Q: The target is an HTH asnC-type domain-containing protein from Pseudomonadota: MPKITTNRRPAGGQQQHLLALLRRNARESTASLARKLGVARTTVQERIRRLERDGVIAGYTVRVSDGFARQRITAQVLINVDPKAGERVIRELDARPWVRAVYALSGVFDYEVRIEGASTEEIDRSLDAIGRIDGIQRTQTSIVLSVKFER

The starting design is an 88-residue minibinder: GRKRIPDPAALPLHLALALTAREIPDPEEARRQAQRTLEIFLADQLSVEDPDDIGISEEEAEEALRLAAAGDKEGFSAYIQELLAERQ

Here is the predicted structure of the unmutated complex.
């Protein structure tokens, strides 16, 4: 049974709670949000507007079903980068829309680059393009075989 | 279930093995990685909980790698269908 405890509630109170609810369902009604937060509906509306104005809510998006979006092939590319070239390599990766994420890592590799494409040919071209970026020293590529879950 | 053999465009497996063949210079390591990749894929297709229960031989891994490295997508797909059929 969920208990209300100071340690289990988000610090900062109502704003963190509102954001958590919106992360679960951005289309939840203001009436429902107000009931869960214990405030008036107009208070929810104003808080959402403030979060949007202040850039705390950076935007909204949708997830599209696999059947509508066509299947995508995803690859993880682990790279080592010449320390002198790091910022330039990241800028070059950022310029490519088929690069979906870049994470700086601790450990043997310096970055993880996530790419996607609609075909093996697209992925191969993308891998070739990554390999031609001056400053990348080593790569190791893994193809996503299936997604077990995402949150 | 979703226990369908992917069509020849079951592209992640073919590409994964082609990359294994291209990127891993030690043939024994490439073969071991191909075995594991095939086990994971086939376990998913056959709804087997533990990929270790699939059992891919060294010869099977070598043949899958050869077909993937050659770019023979039709032959690769047919070979994967054989591996699935053998493990019904």

How does it sit?

A: On the binder's first helix, Leu15, Ala16 and Leu19 cover a target patch of Thr120, Ile123, Leu127, Thr141 and Ile143. Binder Thr37 rests against target Leu145, while binder Arg22, Asp44 and Lys73 form salt bridges with target Asp124, Lys148 and Glu121, respectively. Every structure and outcome here is a computed prediction, not a measurement.

Q: In the binder's fourth helix, Lys73 also hydrogen-bonds to target Thr120. Is Lys73→Pro bad news for binding?

A: No, the predicted news is neutral. Proline keeps no steady target contact, which suggests the lysine's links contribute little.

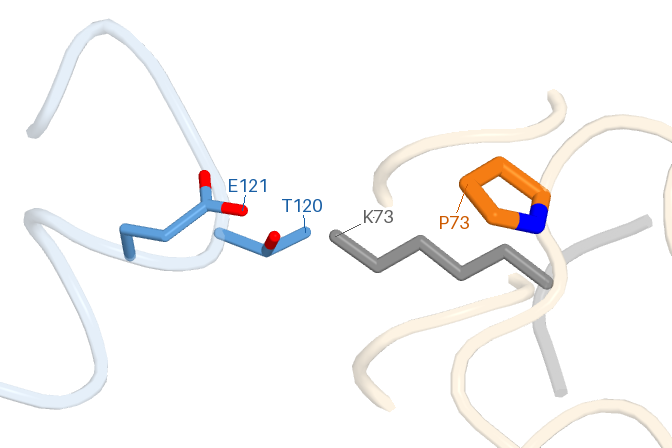
Lys73→Pro beside target Thr120 and Glu121, with the old side chain gray, the new one orange and target residues blue. Throughout, dashed lines are the polar contacts of just the one model drawn; a bond that most other predictions lack is treated as absent in the text.

Q: Would Lys73→Gln, replacing that same bridging lysine, compromise the binder's hold?

A: Unlikely; the modelled hold stays about the same. Glutamine only grazes target Thr120 and Glu121, so the charge again looks dispensable. The start remains the running best.

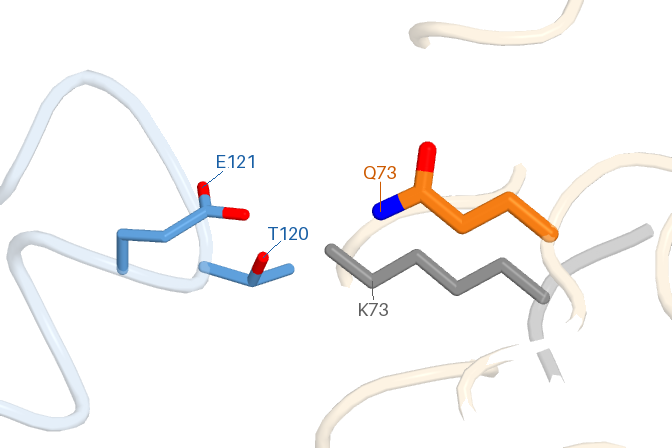
Lys73→Gln beside target Thr120 and Glu121.

Q: Leu13, on the binder's first helix, just brushes target Leu145. What happens to affinity with Leu13→Arg?

A: Predicted affinity falls sharply. The binder cannot be placed reliably, so contacts offer no explanation. A long, charged side chain may disrupt a spot that needs hydrophobic packing.

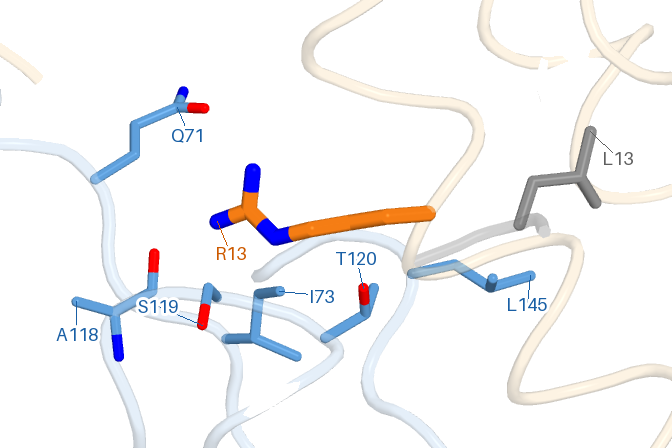
Lys-free side-chain swap Leu13→Arg, laid onto the earlier design's pose, near target Ile73, Thr120 and Leu145.

Q: Nearby, binder Leu11 lightly touches target Ile73 and Thr120. Is Leu11→Glu bad news?

A: No, good news: predicted binding rises, making this the running best. Glu11 lies near the like-charged target Glu121, which hardly explains a gain. However, binder Glu23 now packs against target Gln140 and Thr141, so the benefit may be indirect.

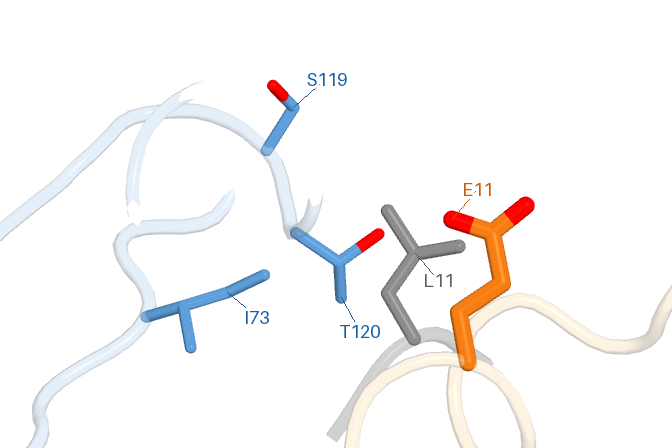
Leu11→Glu near target Ile73, Ser119 and Thr120.

Q: Binder Ala16 sits against target Ile143. Would Ala16→Tyr compromise the hold?

A: Yes, the predicted hold is far weaker. No dependable pose emerges; perhaps the rigid ring cannot fit where a methyl group meets the target's strand.

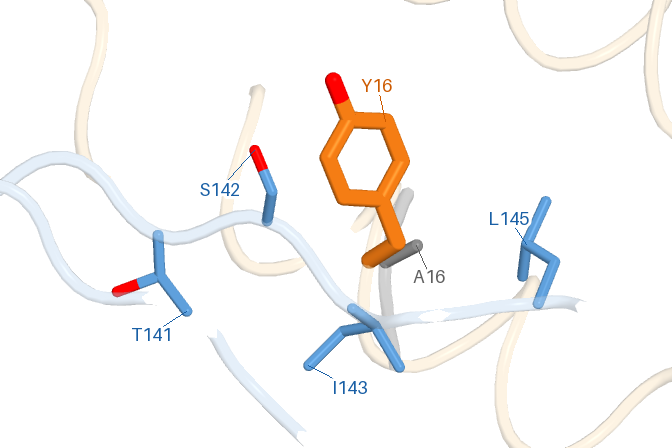
Ala16→Tyr with target Thr141, Ser142, Ile143 and Leu145.

Q: Besides packing against target Gln140 and Thr141, the first helix's Glu23 hydrogen-bonds to that threonine's side chain and backbone. What does Glu23→Arg do to affinity?

A: Computed affinity falls. Arginine instead forms salt bridges with target Asp124 and Asp128. Binder Thr37 gains contact with target Leu145, but binder Leu19 loses target Thr141. The new bridges apparently cannot replace the grip on the strand.

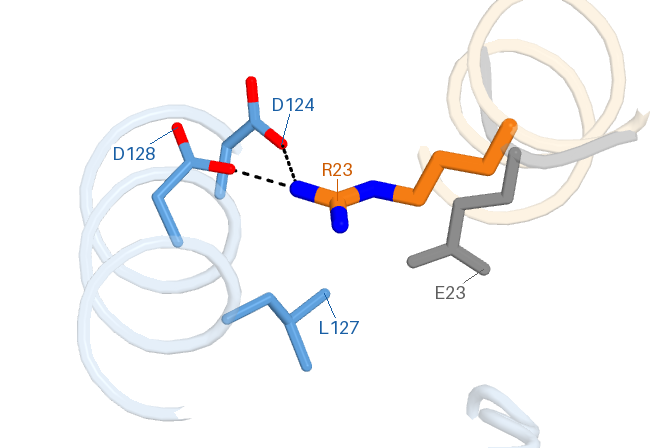
Glu23→Arg, with the old binder laid onto the new pose, near target Asp124, Leu127 and Asp128.

Q: Asp44, on the binder's second helix, pairs with target Lys148. Is Asp44→Tyr bad for binding?

A: Yes, predicted binding suffers. Tyrosine leans on target Ser146, probably a poor exchange for a salt bridge to this loop.

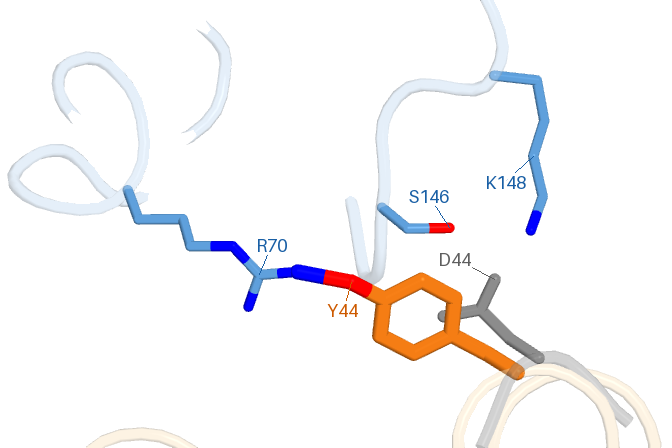
Asp44→Tyr with target Arg70, Ser146 and Lys148.

Q: Would Glu23→Asp, shortening the acid bonded to target Thr141, loosen the hold?

A: Yes, the modelled hold loosens. Aspartate makes no lasting target contact. It keeps the charge but, one carbon shorter, seems unable to reach the strand.

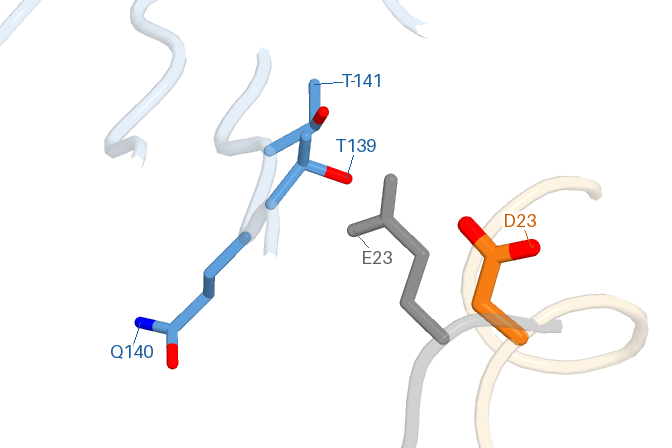
Glu23→Asp with target Thr139, Gln140 and Thr141.

Q: In the running best, binder Leu13 packs against target Leu145. What happens to affinity with Leu13→Tyr?

A: Predicted affinity drops steeply. Tyrosine still meets target Leu145, so the contacts don't explain it. The larger ring may disturb how the helix is seated.

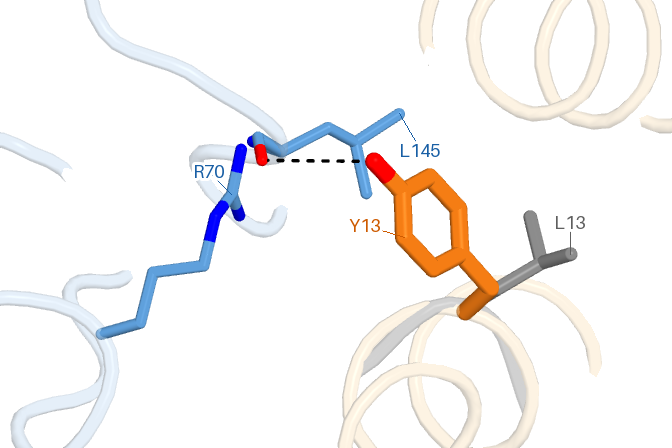
Leu13→Tyr near target Arg70 and Leu145.

Q: Binder Leu19 lies against target Leu127, Thr141 and Ile143. Is Leu19→Tyr bad news?

A: No, predicted binding is about level, and the edit is not carried forward. Tyrosine keeps the first two contacts, loses Ile143 and hydrogen-bonds to target Asp124 and Asp128, while binder Glu23 adds a bond to target Thr139. Polar gains may offset lost packing.

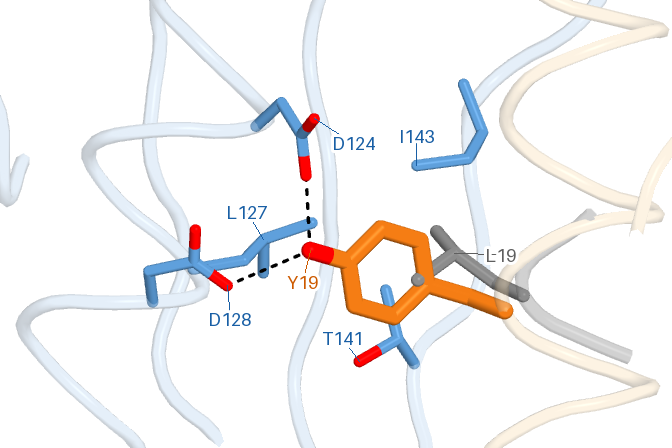
Leu19→Tyr among target Asp124, Leu127, Asp128, Thr141 and Ile143.

Q: Would Glu23→Gly, removing the side chain that meets target Gln140 and Thr141, compromise the hold?

A: Yes, a weaker hold is expected. Glycine has no stable contact with the target. Binder Thr37 picks up target Leu145, but that seemingly cannot repay the missing hydrogen bonds.

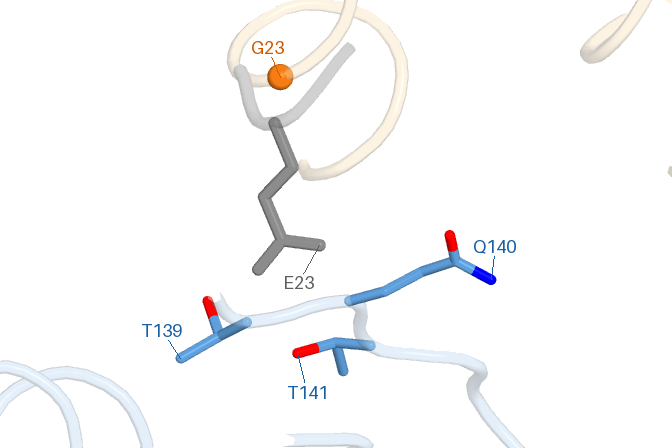
Glu23→Gly with target Thr139, Gln140 and Thr141.

Q: How does affinity respond to Glu23→His, putting a polar ring in place of that partner of target Thr141?

A: Modelled affinity falls. Histidine can form hydrogen bonds, yet finds no steady target partner here, suggesting that glutamate's reach and geometry matter.

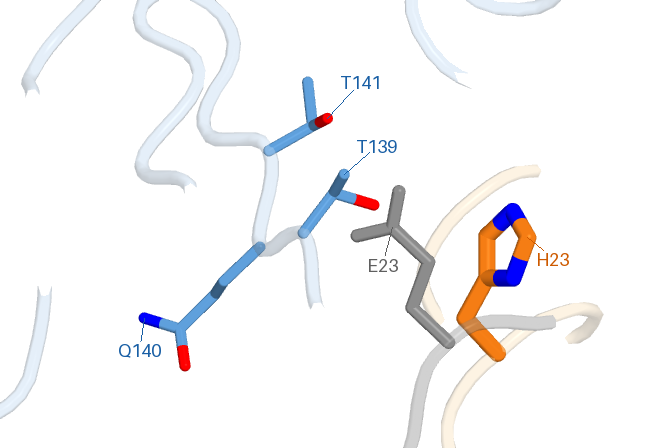
Glu23→His with target Thr139, Gln140 and Thr141.

Q: Back at the binder leucine touching target Leu145, is Leu13→Phe bad for binding?

A: Yes, predicted binding suffers, though less than with tyrosine. The contact persists, leaving the cause unclear. An aromatic ring may fit poorly, with tyrosine's hydroxyl adding a further cost.

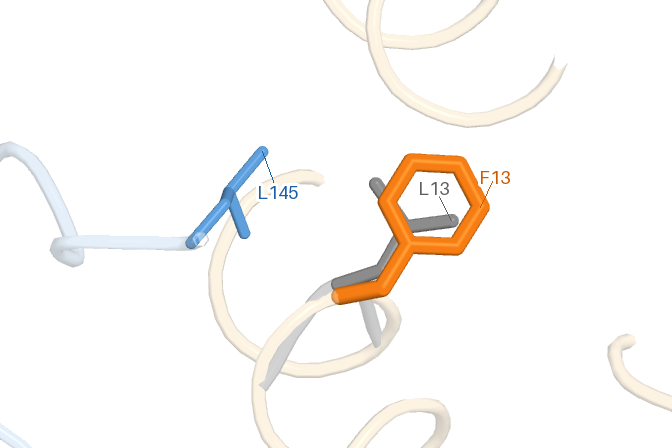
Leu13→Phe beside target Leu145.

Q: The running best still carries only Leu11→Glu. Would Ala16→Gln, at the alanine resting on target Ile143, compromise its hold?

A: Unlikely; the predicted hold tightens, and the edit is kept. Glutamine preserves that packing and hydrogen-bonds to the backbone of target Thr141 and Ile143. Binder Pro12 also gains contact with target Thr120, and binder Glu23 bonds to target Thr139. Unlike tyrosine's ring, a flexible side chain ending in an amide plausibly matches the strand's exposed donors and acceptors.

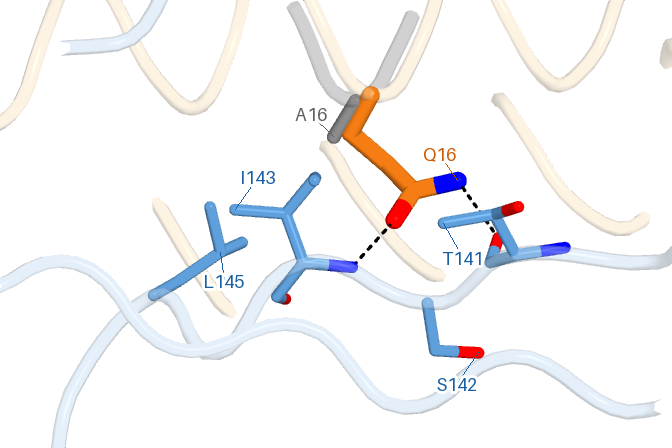
Ala16→Gln with target Thr141, Ser142, Ile143 and Leu145.

Q: With the first helix's Pro12 now against target Thr120, what happens to affinity with Pro12→Leu?

A: Predicted affinity rises, so this round gives a new running best. Leucine nestles against target Ile73, Ile143 and Leu145, probably burying hydrophobic surface that proline cannot reach.

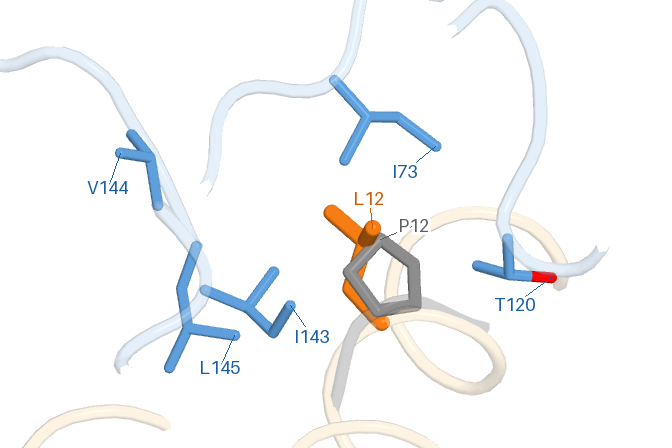
Pro12→Leu among target Ile73, Thr120, Ile143, Val144 and Leu145.

Q: Binder Glu11 now only skims target Thr120. Is Glu11→Asp bad news?

A: No, the prediction is neutral, and glutamate stays. Aspartate skims the same residue, so the acid's length seems unimportant at this edge.

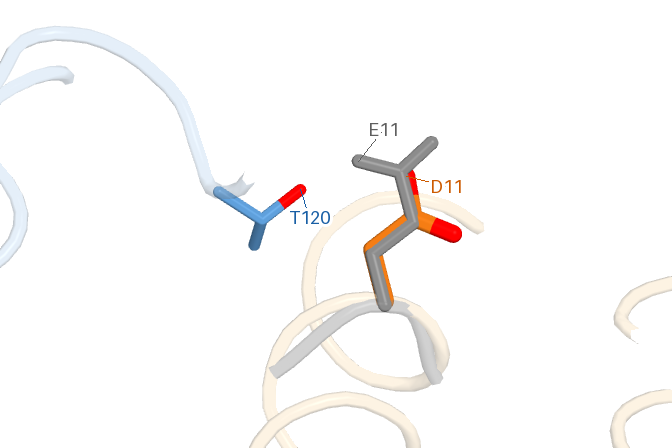
Glu11→Asp beside target Thr120.

Q: Which design comes out best overall?

A: The one carrying Leu11→Glu/Pro12→Leu/Ala16→Gln, predicted to bind far better than the start, with a confidently modelled interface: GRKRIPDPAAELLHLQLALTAREIPDPEEARRQAQRTLEIFLADQLSVEDPDDIGISEEEAEEALRLAAAGDKEGFSAYIQELLAERQ

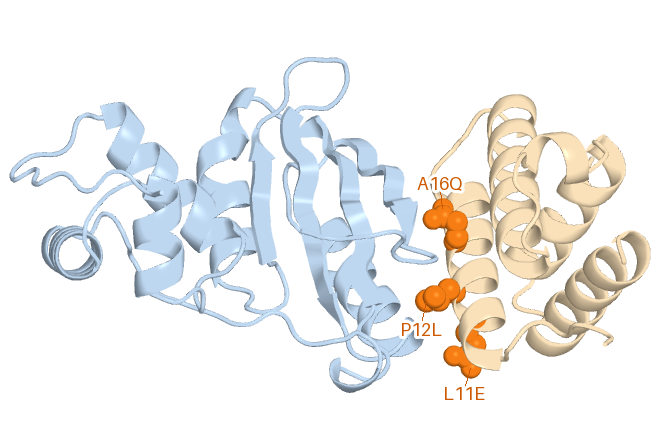
The whole final complex, with the target pale blue, the binder pale orange and side chains that differ from the start as orange spheres.

Q: What does this target want from a binder?

A: The predictions favor a helix combining hydrophobic packing with hydrogen bonds to the target's strand. Binder leucines at 12, 15 and 19 cover the patch around target Ile143, while binder Phe41 meets target Leu145. Binder Gln16 and Glu23 supply an amide and a long acid that bond along target Thr139 to Ile143. Around them, binder Arg22 and Asp44 pair with target Asp124 and Lys148.

On the binder, they also favor either acid at 11 and leucine at 13, and tolerate tyrosine at 19 and proline or glutamine at 73. They weigh against arginine or aromatic rings at 13, tyrosine at 16 or 44, and replacing Glu23, even with a residue that keeps its charge or makes new salt bridges.